# Changes to an antibody Fv against vitellogenin-1

The target was vitellogenin-1 (vit-1) from *Caenorhabditis elegans*.

Target sequence: SVCKVQKNQIRTFDDVLYNTPLTTCYSLIAKDCSEEPTFAVLSKKTEKNSEEMIIKVIRGEQEIVAQLQNEEIRVKVDGKKILSEDYSAHQIERLGESDIVIELPEGEVRFDGYTIKTQLPSYSRKNQLCGLCGNNDDESTNEFYTSDNTETKDIEEFHRSYLLKNEECE

Starting Fv, numbered sequentially along each chain: VH: EVQLVQSGAEVKKPGSSVKVSCKASGGTFSNYAISWVRQAPGQGLEWMGAIIPIFGTANYAQKFQGRVTITADESTSTAYMELSSLRSEDTAVYYCARGKYRGSAFDIWGQGTLVTVSS VL: NFMLTQPHSVSESPGKTVTISCTRSSGSIASNYVQWYQQRPGSAPTTVIYEDNERPSGVPDRFSGSIDSSSNSASLTISGLKTEDEADYYCQSYDSSTHWVVFGGGTKLTVL

In silico complex, binder last:
Amino acid sequence: SVCKVQKNQIRTFDDVLYNTPLTTCYSLIAKDCSEEPTFAVLSKKTEKNSEEMIIKVIRGEQEIVAQLQNEEIRVKVDGKKILSEDYSAHQIERLGESDIVIELPEGEVRFDGYTIKTQLPSYSRKNQLCGLCGNNDDESTNEFYTSDNTETKDIEEFHRSYLLKNEECE
Amino acid sequence: EVQLVQSGAEVKKPGSSVKVSCKASGGTFSNYAISWVRQAPGQGLEWMGAIIPIFGTANYAQKFQGRVTITADESTSTAYMELSSLRSEDTAVYYCARGKYRGSAFDIWGQGTLVTVSS
Amino acid sequence: NFMLTQPHSVSESPGKTVTISCTRSSGSIASNYVQWYQQRPGSAPTTVIYEDNERPSGVPDRFSGSIDSSSNSASLTISGLKTEDEADYYCQSYDSSTHWVVFGGGTKLTVL
């Protein structure tokens, strides 16, 4: 299963496409919401009117933040910038100057500054995923579940429930 | 402005537990690291553990593994630290502190909560 | 895992310069950032240096941080000492292998 985020659109793990403009605040894209979470993927826009994103991947006890700077992907692990020669020590693969893959316990995240692709095995974490990419449990409806597991048909309510507003963003 | 406001001082008996709260006001902490740091009278700073609330799991210093539980409630922007099997040497001021990531500088500290363990 | 060792106390006269050391016991001091905190009696600590040598807004430029890989240590240097600089100072780093935050033991700075 693959969830794709680009150009203010999300195609979920269940192949549902909708418009959800990200902001300069982080939003929860996909997360293992089991009792023992193994990963979380978050993203925000770099600027209000940009399609360029910053991605944050929490993987076990590591935080990986990546963004495009000067047409080159810059990666920080636990707040420290790392060089491309050190990527493999952190289970990160550089595919091109602006394109990386971050390994997950059972999958991967591909990111190039403008597109986020989260790929998980078809049967991985069924019914235990949460976030804007959906829970990977239903292929028959457009119904969305907010962060408190409340069903809604209002896309803006759905998006707002995963938005992490704070004093540093809009 | 963002503040971390902690629950009030507590007096506890040996063998009991204490749960200290830390509420963010004027902002949120969901994608920040929230650490608990204690300081016994006349002693230095001692890190106990941290949580990133949006992720939902905590990690703990070796010394406290098995006795401390750190949790967060995103709906109330409140983190909690519970320390069990209290001993007199657990008497300390307990701080919560916010950082952008684990290991970062703590940019906001709570006011501290004095926990006194006496028989 | 590692320890950070600081001198127990340092003293110096107003107007002079003091340096407080922070030595890492194993692994390289340069492998993770070092932060420095100031703590006055009865108060929570405040950050005076982060990411080895950066100053938060509002911290005077007479506070500086540095890393010396050959001695495996970080240093906090305070020039033009003032009586309000009298406080306890802690270094802090991060052990990426255990994911634990590590504080130094603290240094009491006295300004005579």

Every structure and outcome described here came from a model's prediction, not from an experiment.

## Trial 1: VH Y32K/R102N

VH Y32K/R102N was predicted to be severely damaging, so the starting Fv remained the working design. VH Y32, in CDR-H1, had rested against target N166 and hydrogen-bonded to target E168. VH R102, in CDR-H3, had bonded to the backbone of target E61. The variant could not be placed reliably on the target. Losing the aromatic ring, the arginine's reach or both may have been responsible.

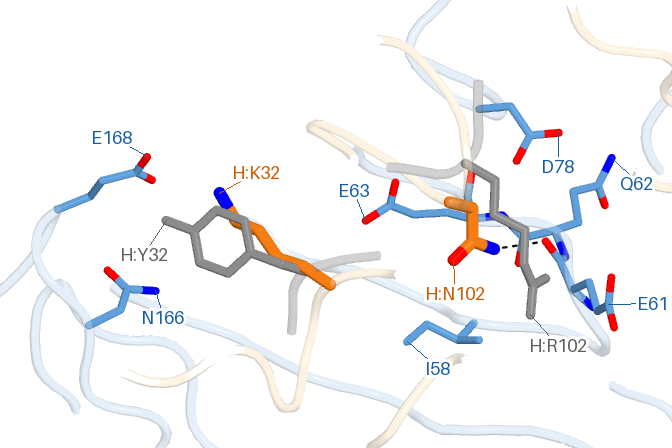
VH Y32K/R102N near target E61, N166 and E168, with old side chains gray, new ones orange and target residues blue. Dashes in these pictures mark polar contacts in a single prediction; the text goes by what most predictions agree on, which may be fewer bonds.

## Trial 2: VH Y32R/R98N

VH Y32R/R98N underperformed badly in silico and was dropped. It replaced the same tyrosine and removed the CDR-H3 arginine that formed a salt bridge with target E167. Again, no dependable complex emerged. Both trials had put a flexible cation in place of VH Y32, suggesting that the ring mattered, although neither isolated it.

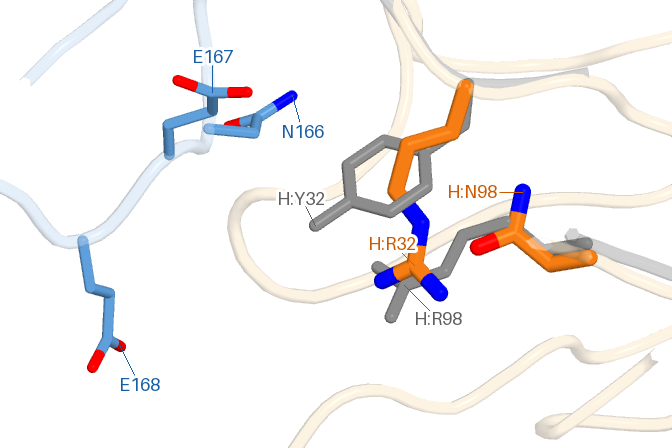
VH Y32R/R98N beside target N166, E167 and E168.

## Trial 3: VH G103N and VL E54Q

VH G103N with VL E54Q was expected to help, and both entered the working design. In CDR-H3, the glycine had lacked a stable contact, whereas the asparagine lay against target D78 and formed a backbone-to-backbone hydrogen bond with it. VL Y94 also gained a bond to that aspartate, and VH R102 added contacts with target E61 and E63, while VH K100 lost its salt bridge to target E168.

VL position 54, in CDR-L2, had no lasting contact either way, though shedding a negative charge might suit this acidic target. Neither change could be credited alone.

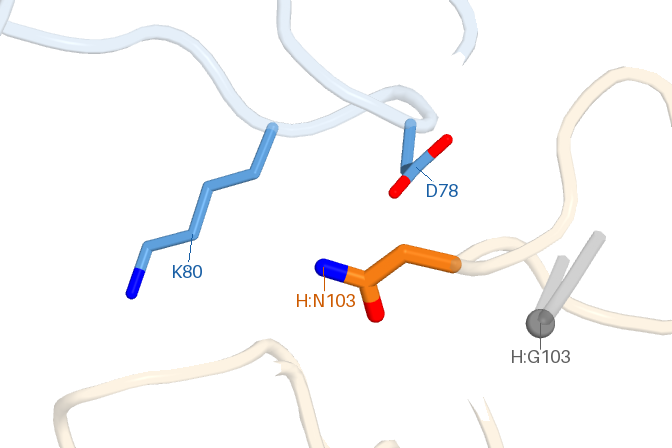
VH G103N with target D78 and K80.

## Trial 4: VH R102L

VH R102L was expected to hurt greatly and was not kept. The arginine had lain against target E61 and D78, bonding to the backbone of the former and, through its own backbone, to target E63. Leucine gave no trustworthy placement. This acidic patch probably favored a long, positive hydrogen-bond donor over a shorter hydrocarbon.

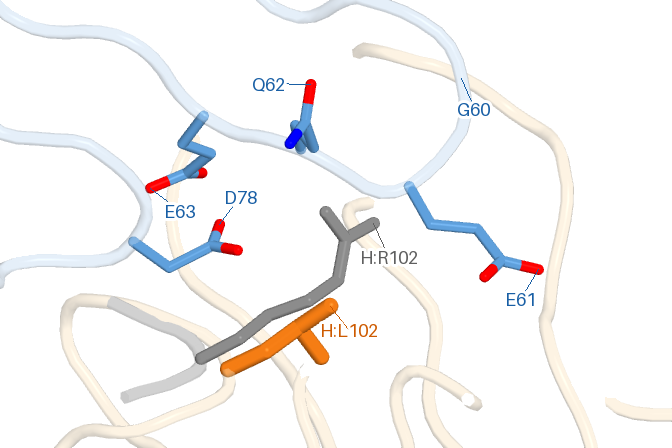
VH R102L among target E61, Q62, E63 and D78.

## Trial 5: VH N31D/G99S and VL N32H

VH N31D/G99S with VL N32H was predicted to be tolerated, without benefit, and the working design stood. In CDR-H1, VH D31 kept the asparagine's contacts with target K56 and L164 and added a salt bridge to that lysine. VH position 99, in CDR-H3, stayed out of steady contact, and VL position 32, in CDR-L1, lost a glancing contact with target K80. Hydrogen bonds came and went elsewhere, and losses such as the one between VH Y32 and target E168 may have offset the new charge pair.

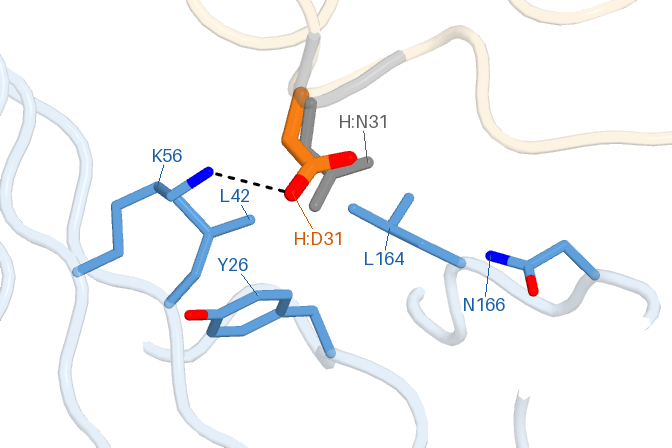
VH N31D near target Y26, K56 and L164.

## Trial 6: VH T28P/N103G

VH T28P/N103G underperformed the working design in silico and was discarded. At VH position 28, in CDR-H1, proline touched target N166 as threonine had. The restored glycine gave up the asparagine's contacts with target D78, and VH Y32, I52 and R102 each lost an interaction. This general loosening plausibly explained the decline.

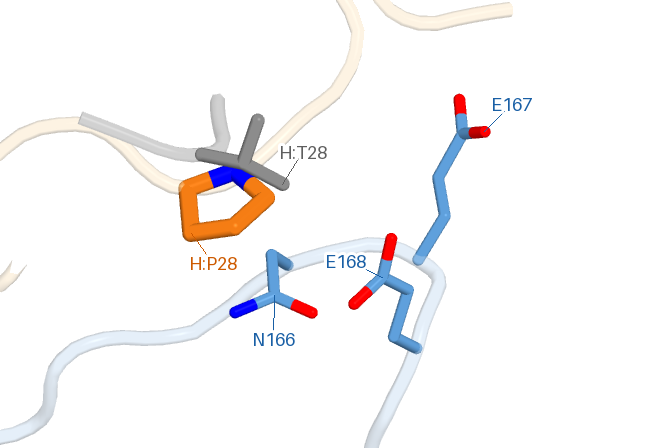
VH T28P alongside target N166, E167 and E168.

## Trial 7: VH N31D/G99T/N103G

VH N31D/G99T/N103G was predicted to be highly advantageous and became the working design. VH D31 again formed a salt bridge with target K56, while VH T99, like the glycine before it, had no stable target partner. This time VH G103 kept the backbone bond to target D78, losing only the packing. VH I52 moved onto target I58, and VH Y101 and R102 settled against target E63.

VH N31D and N103G had each appeared earlier without a gain, so the benefit probably depended on the combination, perhaps through the shape of CDR-H3.

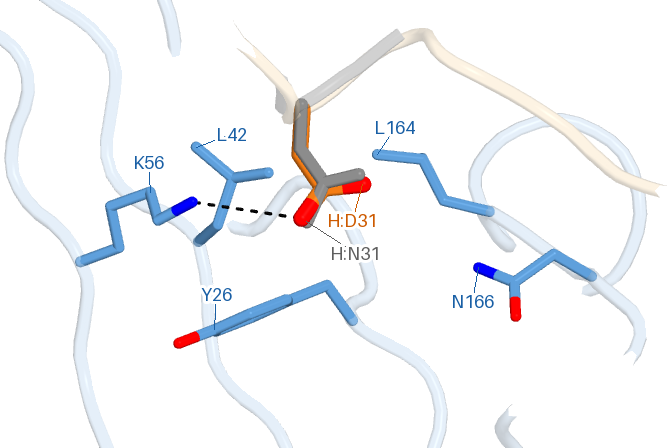
VH N31D with target Y26, L42, K56 and L164.

## Trial 8: VH A50G/T99S and VL N32H

VH A50G/T99S with VL N32H made little predicted difference and was not adopted. Neither VH position 50, in CDR-H2, nor VH position 99 engaged the target before or after. VL H32 turned the marginal contact with target K80 into proper packing and bonded to the backbone of target D78. Those gains may have been cancelled by losses that included the VH D31 salt bridge and the VH Y32 hydrogen bond.

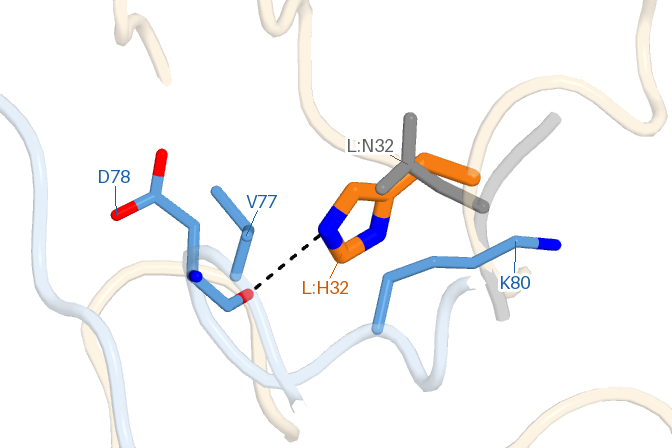
VL N32H beside target V77, D78 and K80.

## Trial 9: VH T99S

On its own, VH T99S outperformed the working design in silico and was carried forward. Neither threonine nor serine contacted the target steadily, but nearby VH Y101 gained packing against target K76. The effect was presumably indirect: removing threonine's methyl group may have let CDR-H3 settle more comfortably.

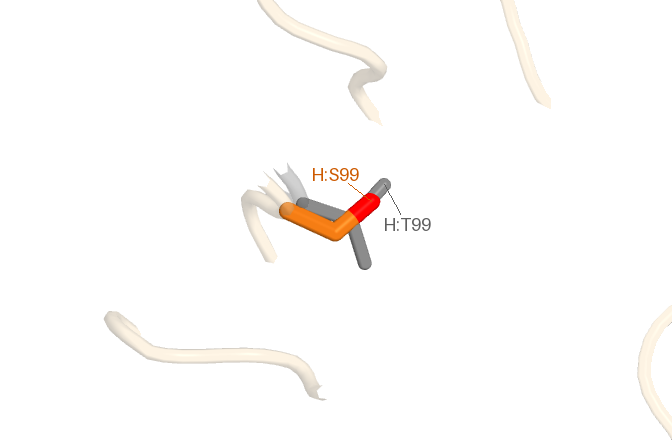
VH T99S, with no target residue close enough to draw.

## Trial 10: VH A58P

VH A58P was expected neither to help nor to hurt, and was left out. This CDR-H2 position had no regular target contact as alanine or proline. Nearby, VH T57 gained a hydrogen bond to the backbone of target P37 while VH F55 lost one to target K31, suggesting a roughly even trade.

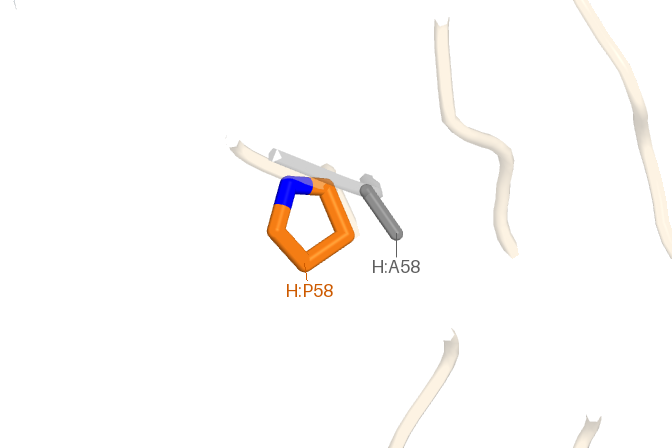
VH A58P, with no target residue in drawing range.

## Trial 11: VH T28P and VL V102I

VH T28P with VL V102I was predicted to be neutral, leaving the working design unchanged. VH T28 had by then packed against target L164 and K165 and bonded through its backbone to target K165 and N166. Proline, which lacks a backbone NH, instead leaned on target N166 and E168. A new bond from VH G27 to target E167 may have compensated. VL position 102, in CDR-L3, remained outside the interface.

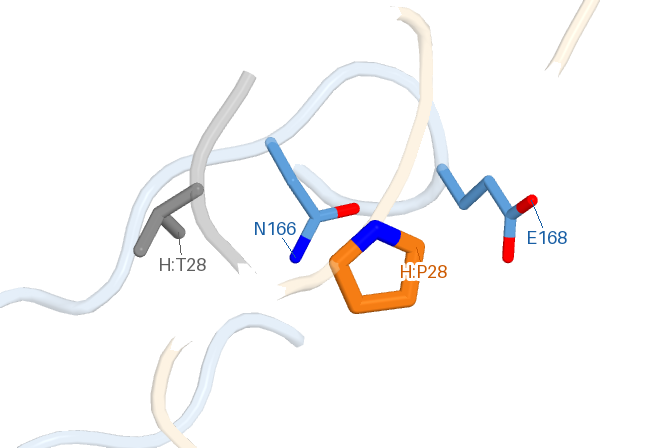
VH T28P near target N166 and E168, with the old binder laid onto the new pose.

## Trial 12: VH G26Y/R98A

In silico, VH G26Y/R98A roughly matched the working design, which was retained. In CDR-H1, tyrosine exchanged glycine's backbone bond with target E167 for packing on the same residue, and VH V2 gained contacts there too. Alanine removed the VH R98 salt bridge, then made with target E168. That bridge appeared either dispensable or replaceable by the new contacts.

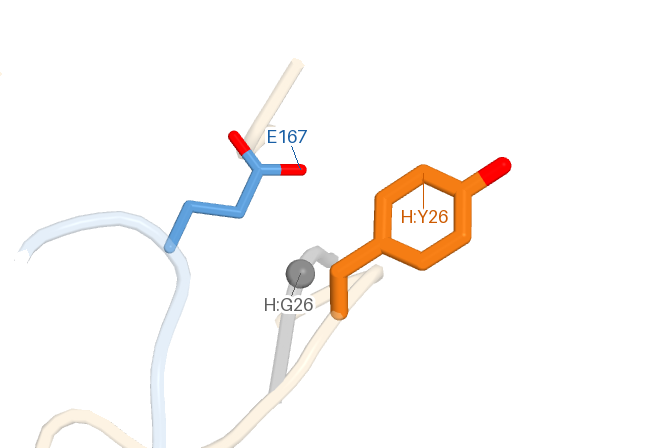
VH G26Y next to target E167.

## Trial 13: VH A50G/S99T

VH A50G/S99T probably underperformed in silico and was set aside. Neither position had a steady target contact in either form. Contacts shifted around target K165 to E167, and VH Y101 came away from target E63, but these mixed movements offered no clear explanation. The direction agreed with the earlier preference for serine over threonine, though VH A50G could have contributed.

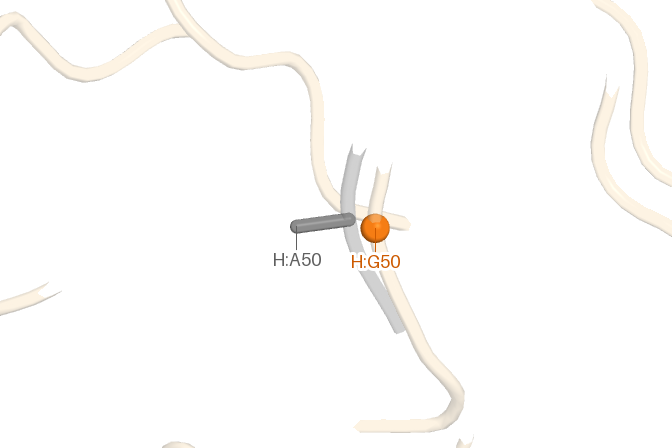
VH A50G, with no target residue near enough to show.

## Trial 14: VH S99A and VL T98N/V102I

VH S99A with VL T98N/V102I was predicted to be tolerated but no better, and was not taken up. VL position 98, in CDR-L3, only grazed target E61 with either side chain, and the other two positions stayed unengaged. Some contacts elsewhere faded, including VH Y101 against target K76, so neither that contact nor the serine hydroxyl seemed essential.

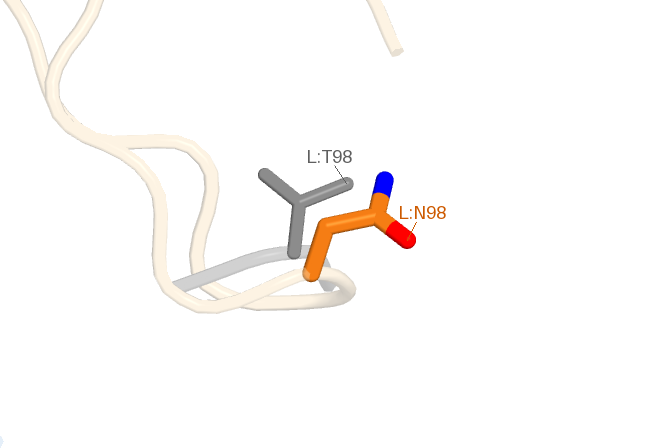
VL T98N, with no target residue close enough to include.

## The resulting design: VH N31D/G99S and VL E54Q

The best design came from trial 9 and far outperformed the starting Fv in silico.

Its sequence: VH: EVQLVQSGAEVKKPGSSVKVSCKASGGTFSDYAISWVRQAPGQGLEWMGAIIPIFGTANYAQKFQGRVTITADESTSTAYMELSSLRSEDTAVYYCARSKYRGSAFDIWGQGTLVTVSS VL: NFMLTQPHSVSESPGKTVTISCTRSSGSIASNYVQWYQQRPGSAPTTVIYEDNQRPSGVPDRFSGSIDSSSNSASLTISGLKTEDEADYYCQSYDSSTHWVVFGGGTKLTVL

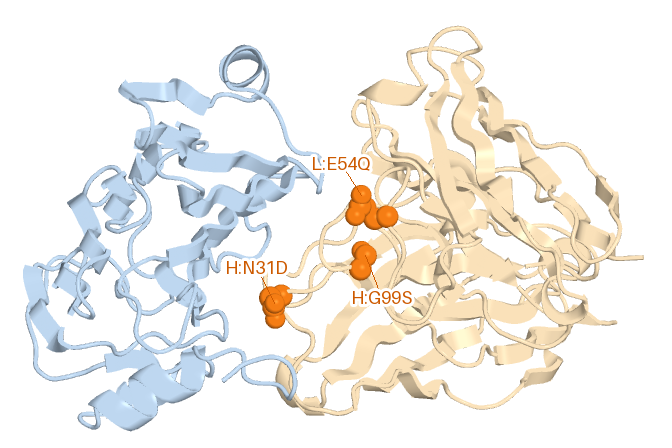
The whole final complex, with the target pale blue, the binder pale orange and side chains that differ from the start as orange spheres.

## What the predictions favored

The predictions favored a long cation at VH 102, facing target E61, E63 and D78, and probably tyrosine at VH 32, bonded to target E168. Aspartate suited VH 31, near target K56, although its benefit was never isolated and its salt bridge was not a steady feature of the final model. Within CDR-H3, serine was preferred to threonine at VH 99, alanine appeared acceptable there, and glycine at VH 103 sufficed for a backbone bond to target D78.

Hydrophobic and aromatic side chains carried much of the remaining modelled interface, though these were never varied. VH I54 sat against target L28, L42 and L164, and VH F55 against target P37, F39 and I58. VH Y101 covered target V65 and K76, while VL Y33 and Y94 met target K80 and D78, respectively.

The predictions argued most strongly against leucine at VH 102 and against the paired changes that put a basic residue at VH 32. They also gave little reward for new contacts that came at the cost of existing ones.